The target is an iron-sulfur cluster biosynthesis protein, possibly one domain of it.

Target sequence: MLTLTDNATAIVSTLVSRQTEAPDAGLRIHSTATPDADGGARLAVLVTADPEPQDQVVEVSGTRLFLDEEAATALDDKVLDAGVDEEGAVSFAVMPQAQVA

Starting minibinder: SPYYDMKTLPVKAGMSEKDIEKLRKKAKKELKEYAKEKGLEKDYDREVKAMNANFDKAIKWAKENKDNPKADYLQVGVYGFPLN

In silico complex, binder last:
Amino acid sequence: MLTLTDNATAIVSTLVSRQTEAPDAGLRIHSTATPDADGGARLAVLVTADPEPQDQVVEVSGTRLFLDEEAATALDDKVLDAGVDEEGAVSFAVMPQAQVA
Amino acid sequence: SPYYDMKTLPVKAGMSEKDIEKLRKKAKKELKEYAKEKGLEKDYDREVKAMNANFDKAIKWAKENKDNPKADYLQVGVYGFPLN
Repeated sequence: MLTLTDNATAIVSTLVSRQTEAPDAGLRIHSTATPDADGGARLAVLVTADPEPQDQVVEVSGTRLFLDEEAATALDDKVLDAGVDEEGAVSFAVMPQAQVA
Repeated sequence: SPYYDMKTLPVKAGMSEKDIEKLRKKAKKELKEYAKEKGLEKDYDREVKAMNANFDKAIKWAKENKDNPKADYLQVGVYGFPLN
């Protein structure tokens, strides 16, 4: 199961609320797969209130993530961290669980 | 070290196409420098193509939402690299 740092939880909550007021919205992480050039899925994020029926739902403190099948596999037993800079640029990093600060 | 690294930039609803193009130019420069520093030059063209598509959608989104009180900004994907 994917876990989030406290920073990631706060940042995802902020991203969702700033883009939509839909009460069931969350951040969807999904594969935009190119062919397996090096065996990894290419991931992208978007805010939505309409996840696919088969998406895995991760909920932390009222913050929702939706993972498509490939993202759920790639992110299983990982930690999502995030940061935001002064200009509002958001970075996401996926780490092993032993890397949690 | 991270297994995957992603970066996004905010585009505000109603932001002009001119200002969005300034962000695209800055984002492309940052992507090029990141790919060079991380030894990911073979993936650069793929990432630029994806980033350009995202900025094209952001231009449409910003125009369509300039008068939408329920929209504030869209996070535009600049790059996403698997690191392992």

All structures and binding outcomes here are computed, not measured.

Q: Binder loop residue Pro2 only brushes target Ala93, Val94 and Met95, while binder Ala71, in another loop, grazes target Gln19. Should P2L/A71V go into the affinity-maturation round?

A: Yes; it is predicted to boost binding and becomes the incumbent, the best design so far. Binder Leu2 rests on target Ala93, and binder Val71 on target Gln19 and Thr20. Nearby, binder Lys70 gains a salt bridge to target Glu21. Larger nonpolar side chains may help, but this step cannot separate the two mutations.

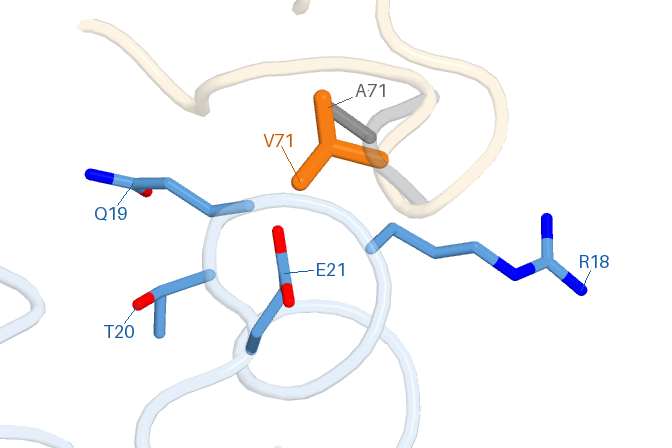
A71V near target Arg18 to Glu21 (blue), with the old side chain gray, the new one orange and the old binder overlaid on the new pose. In every panel, a dashed line is a polar contact in that particular model; the text goes by what most predictions agree on, which may be fewer bonds.

Q: In the binder's first strand, Tyr4 contacts target Leu43, Ala74, Leu75 and Val94, and pairs backbones with Val94. Does Y4M compromise binding relative to the incumbent?

A: Yes, predicted binding suffers. Methionine keeps only target Leu43 and Val94 and loses the backbone hydrogen bond. The broad ring probably seats the strand better than a flexible chain.

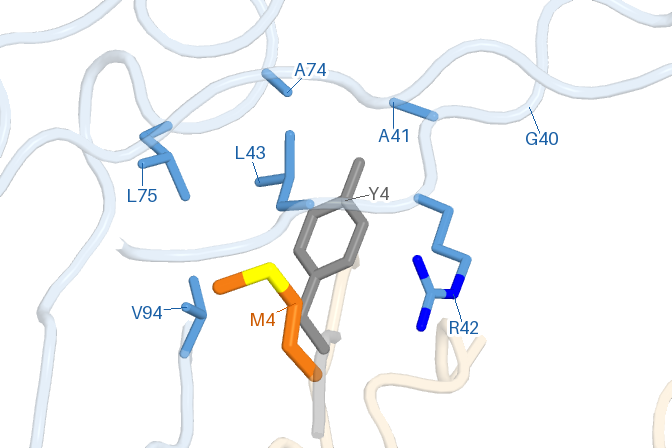
Y4M among target Leu43, Ala74, Leu75 and Val94.

Q: The binder's first-strand Leu9 lies against target Ala89, while its second-strand Phe81 has no consistent target contact. What verdict would you give L9M/F81P?

A: Very unfavourable; predicted binding drops sharply. The variant cannot be placed reliably on the target, so contacts offer no explanation. Proline might disrupt the second strand, but either mutation could be responsible.

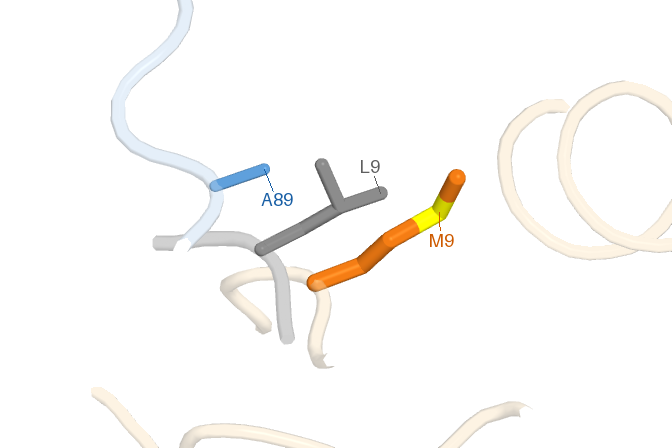
L9M with target Ala89.

Q: Asp5, in the binder's first strand, hardly reaches target Phe92. Is D5V worth pursuing?

A: Yes, it is predicted to bind better and becomes the incumbent. Valine also just grazes Phe92, but binder Tyr4 gains a hydrogen bond to target Leu43's backbone while leaving target Ala74, and binder Arg46 settles against target Arg42. Compact, beta-branched valine may help indirectly by steadying the strand.

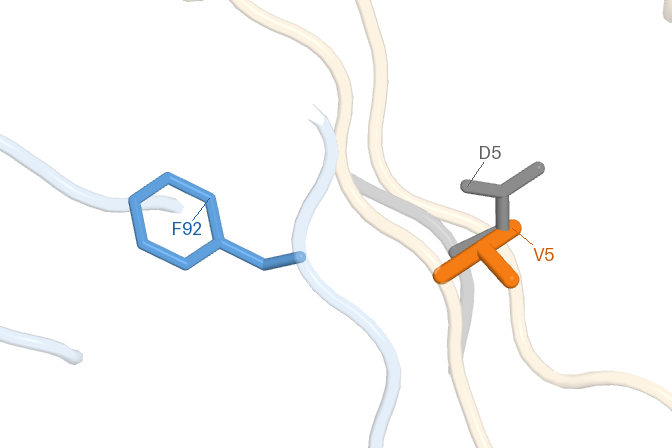
D5V beside target Phe92.

Q: Binder loop residue Lys70 forms a salt bridge with target Glu21, and the binder's second-strand Tyr79 skims target Arg42. Would swapping the incumbent for K70R/Y79M improve our hit?

A: No, it is a predicted setback. Arginine touches Glu21 without the salt bridge, and methionine finds no lasting contact. Binder Thr8 and Gln75 also lose interactions with target Val90. The missing bridge may matter, though neither mutation is tested alone.

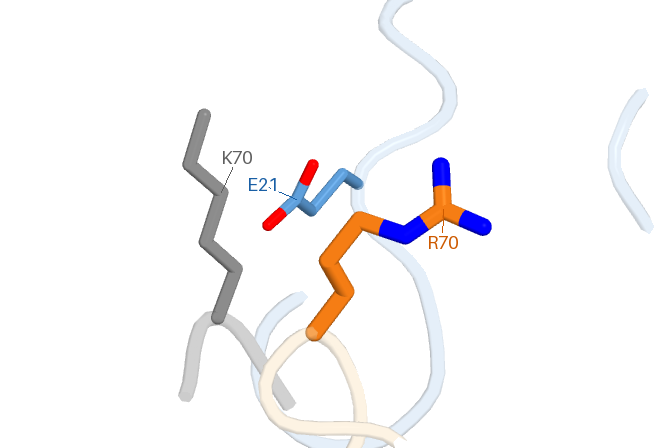
K70R beside target Glu21.

Q: The binder's first-strand Met6 contacts target Leu43, Val45 and Phe92, pairing backbones with Phe92. Should M6W go into the maturation round?

A: Yes; predicted binding rises greatly, making this the incumbent. Tryptophan keeps those interactions, reaches target Ile29 and Val94, and hydrogen-bonds to target Leu43's backbone. An aromatic ring probably fills this hydrophobic patch better than slender methionine.

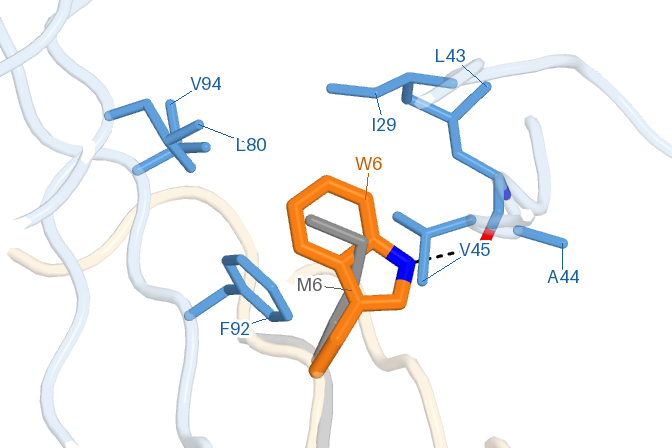
M6W among target Ile29, Leu43, Val45, Phe92 and Val94.

Q: Binder Val5 now rests on target Ala93. Does V5Y compromise binding?

A: Yes, severely, according to the prediction. Tyrosine instead touches and hydrogen-bonds to target Ser91, which binder Lys7 no longer contacts. The bulky ring may displace its neighbour, costing more than the new bond provides.

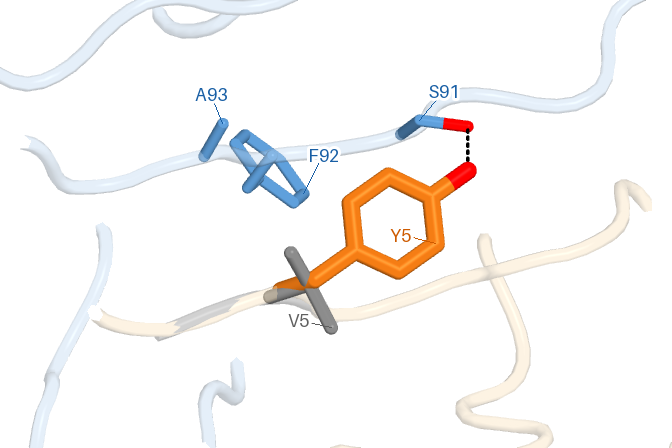
V5Y near target Ser91, Phe92 and Ala93.

Q: The same binder valine, against target Ala93, sits between residues that pair backbones with the target. What verdict would you give V5P?

A: Very unfavourable; computed binding falls steeply. Proline only brushes target Phe92, and binder Tyr4 loses its hydrogen bonds to target Leu43 and Val94. With a constrained backbone and no amide hydrogen, proline likely distorts the strand.

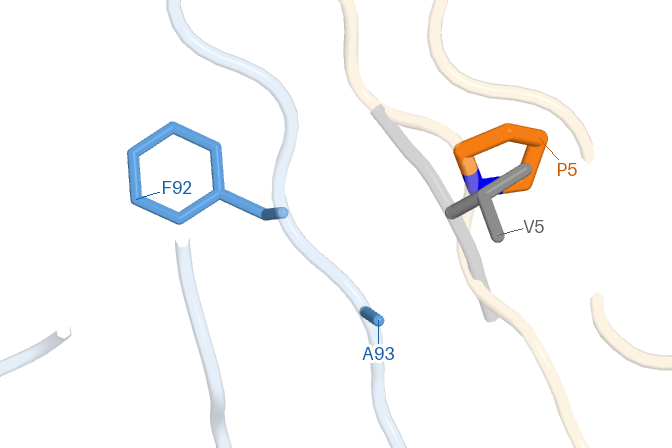
V5P near target Phe92 and Ala93.

Q: Binder Val5 contacts target Ala93, while binder loop residue Asp72 holds target Arg18 through packing, a salt bridge and a backbone hydrogen bond. Is V5P/D72H worth pursuing?

A: No, it is predicted to bind far worse. Histidine trades the Arg18 interactions for a backbone bond to target Gln19, and binder Tyr4 again loses its pairing with target Val94. Since V5P alone is so costly, histidine's share is unknown.

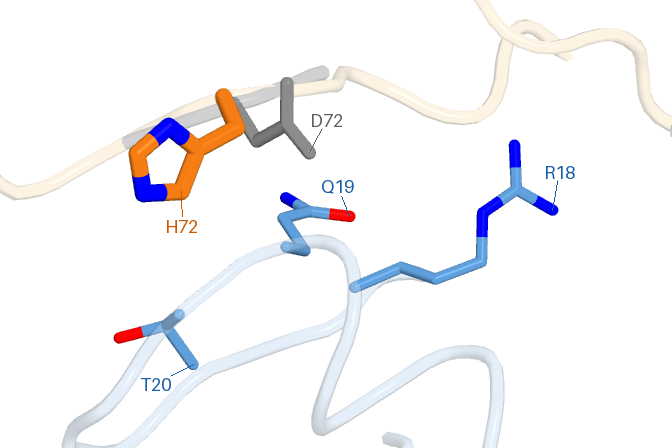
D72H near target Arg18, Gln19 and Thr20, with the old binder overlaid on the new pose.

Q: The binder's first-strand Lys7 leans on target Ser91. Would swapping the incumbent for K7S improve our hit?

A: No, it is a major predicted setback. The binder shifts, serine merely grazes target Leu43, and binder Asp72 loses its salt bridge to target Arg18. Lysine's long chain may help hold the binder in position.

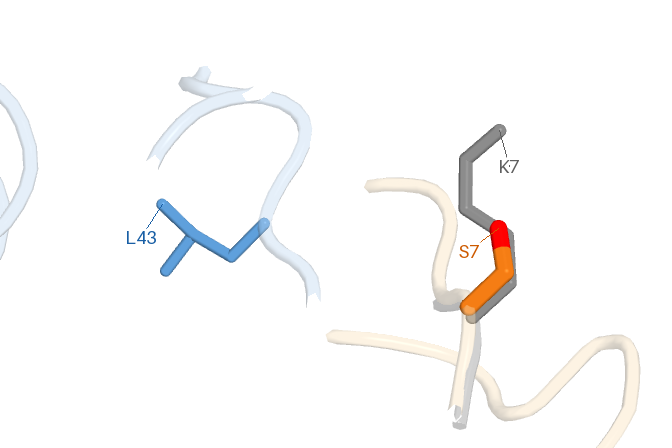
K7S near target Leu43, with the old binder overlaid on the new pose.

Q: The binder's second-strand Gln75 touches target Leu15 and Val90 and hydrogen-bonds to target Gly88's backbone. Should Q75S go into the maturation round?

A: No; it is expected to undermine binding. Those contacts give way to a backbone hydrogen bond with target Gln19. Serine is probably too short to span the same gap.

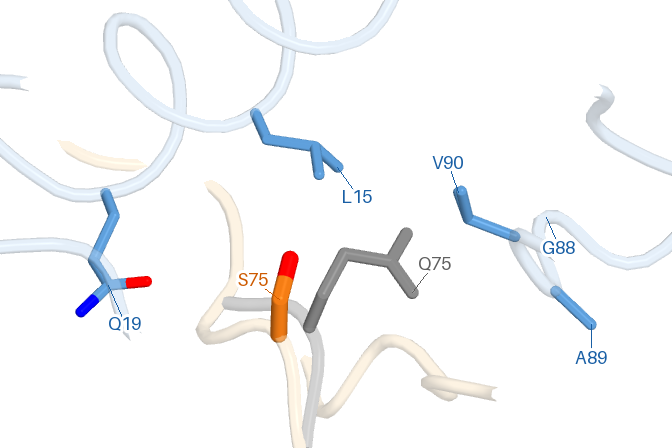
Q75S among target Leu15, Gln19, Gly88 and Val90.

Q: Binder loop residue Val71 sits against target Gln19 and Thr20. Does V71W compromise binding?

A: Yes, modelled binding is far weaker. Tryptophan additionally reaches target Glu21, but binder Tyr73 loses its backbone bond to target Arg18, and binder Trp61 leaves target Gln19. The extra bulk may unseat the loop.

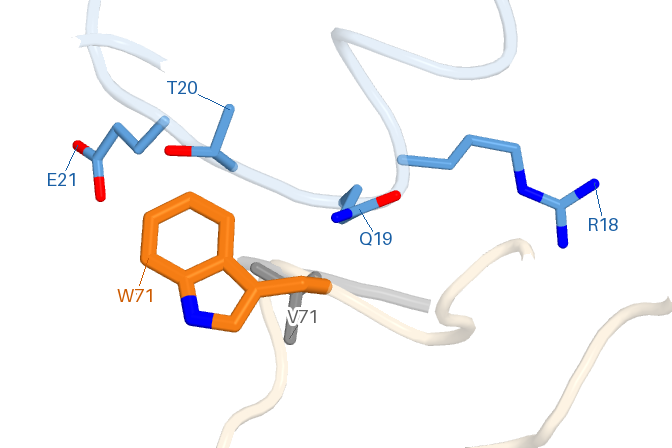
V71W beside target Arg18 to Glu21.

Q: Binder Gln75 spans target Leu15, Val90 and the Gly88 backbone. What verdict would you give Q75E?

A: Very unfavourable; predicted binding plunges despite a new salt bridge to target Arg18 and a backbone bond to target Gln19. Glutamate keeps Leu15 but loses Val90 and Gly88. Unlike glutamine, its side chain cannot donate a hydrogen bond to a backbone carbonyl, so this site probably needs both reach and a donor.

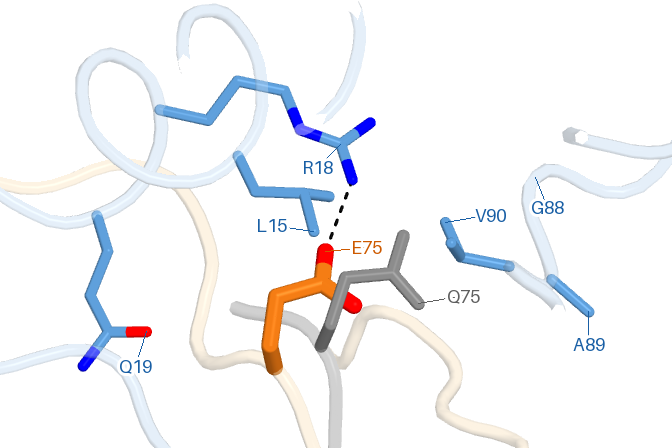
Q75E among target Leu15, Arg18, Gly88 and Val90.

Q: Binder Trp6 contacts target Ile29, Leu43, Val45, Phe92 and Val94, hydrogen-bonding to the Leu43 and Phe92 backbones. Is W6F worth pursuing?

A: Not for binding; the prediction is about unchanged, so tryptophan stays. Phenylalanine adds target Ala44 but loses Ile29, Val94 and the bond to Leu43. This suggests that aromatic packing matters more than tryptophan's extra hydrogen bond.

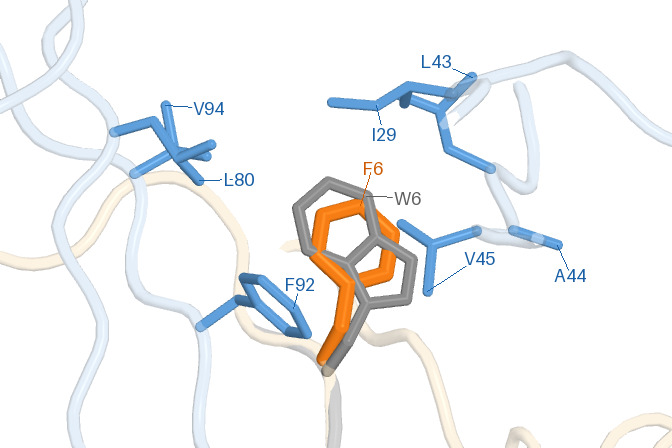
W6F among target Ile29, Leu43, Ala44, Val45 and Phe92.

Q: The binder's second-helix Asp43 touches like-charged target Asp36 and also target Ala37, hydrogen-bonding to the latter's backbone. Its second-strand Leu74 meets target Gln19. Would swapping the incumbent for D43E/L74M improve our hit?

A: No, it is predicted to be a lateral change and is not kept. Glutamate loses Ala37 and lies near target Asp36 and Asp38, while methionine retains Gln19. Both mutations preserve their chemical character, which may explain the tie.

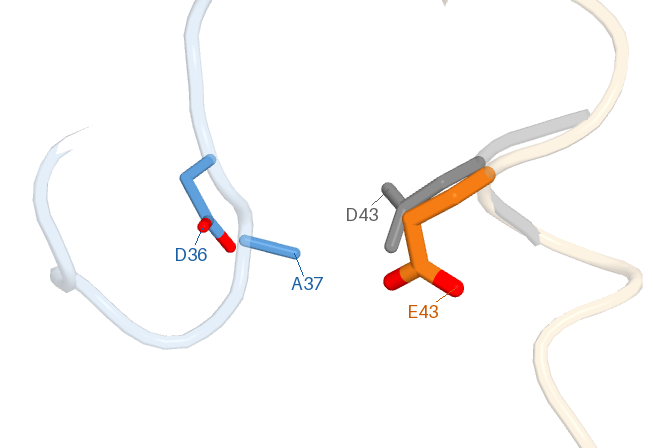
D43E beside target Asp36 and Ala37.

Q: Binder Asp43 still faces Asp36 and Ala37 in a target loop. Should D43W go into the maturation round?

A: Optional; predicted binding seems unaffected, and the incumbent stays. Tryptophan only skims target Gly40, while binder Lys42 and Arg46 lose contacts with that loop. Relief of charge repulsion may offset the losses, or this site may contribute little.

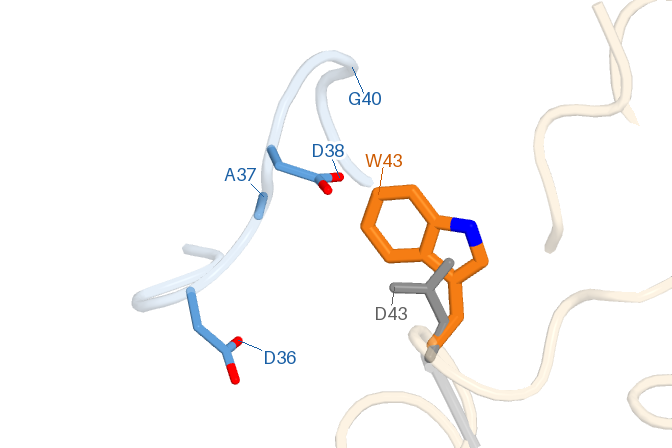
D43W near target Asp36, Ala37, Asp38 and Gly40.

Q: Binder loop residue Asp72 engages target Arg18 through both backbone and charge. Does D72Y compromise binding?

A: Yes, predicted binding is much weaker. Tyrosine scarcely meets target Arg18 or Gln19, and binder Trp61 and Val71 both lose Gln19. The small acidic residue probably anchors the loop in a way a neutral ring cannot.

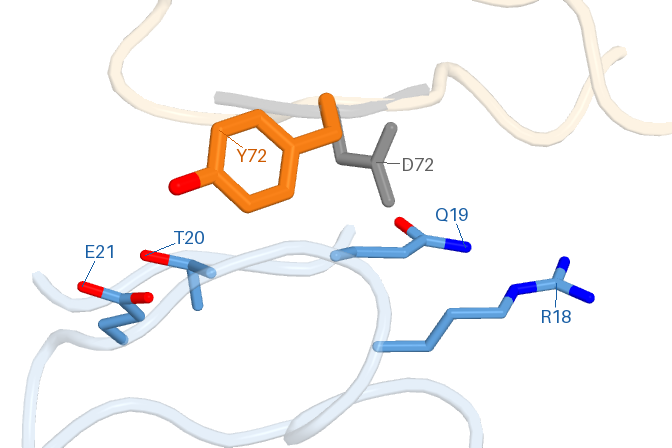
D72Y near target Arg18 to Glu21, with the old binder overlaid on the new pose.

Q: In that loop, binder Val71 contacts target Gln19 and Thr20. What verdict would you give V71T?

A: Unfavourable; computed binding goes down. Threonine keeps only Gln19, and binder Tyr73 loses its backbone bond to that residue. Threonine resembles valine in shape but carries a hydroxyl, so nonpolar character appears to matter alongside size.

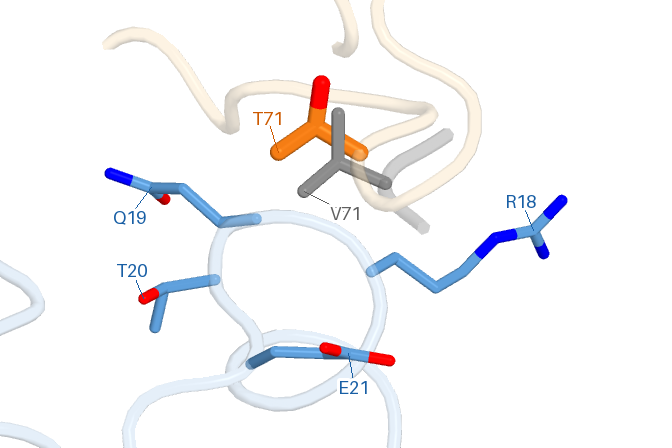
V71T beside target Arg18 to Glu21.

The best design overall carries P2L/D5V/M6W/A71V. It is predicted to bind far better than the start, with a confidently modelled interface.

Final sequence: SLYYVWKTLPVKAGMSEKDIEKLRKKAKKELKEYAKEKGLEKDYDREVKAMNANFDKAIKWAKENKDNPKVDYLQVGVYGFPLN

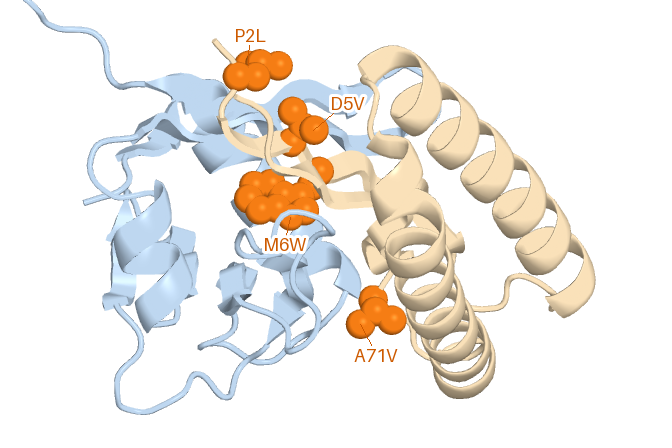
The final complex, with the target pale blue, the binder pale orange and the side chains changed by P2L/D5V/M6W/A71V as orange spheres.

The predictions favour a binder strand paired with target Val90, Phe92 and Val94. Along that binder strand, they prefer tyrosine at 4, compact valine at 5, long-chained lysine at 7, and tryptophan or phenylalanine at 6 for the hydrophobic patch around target Leu43, Val45 and Phe92. Against target Leu15 to Glu21, they favour a small nonpolar side chain at binder position 71, aspartate at 72 facing target Arg18, and glutamine at 75 reaching across to target Gly88. Binder position 43 appears tolerant. They argue against proline or tyrosine at binder position 5, methionine at 4, serine at 7, bulk or polarity at 71, a neutral ring at 72, and a short or acidic side chain at 75.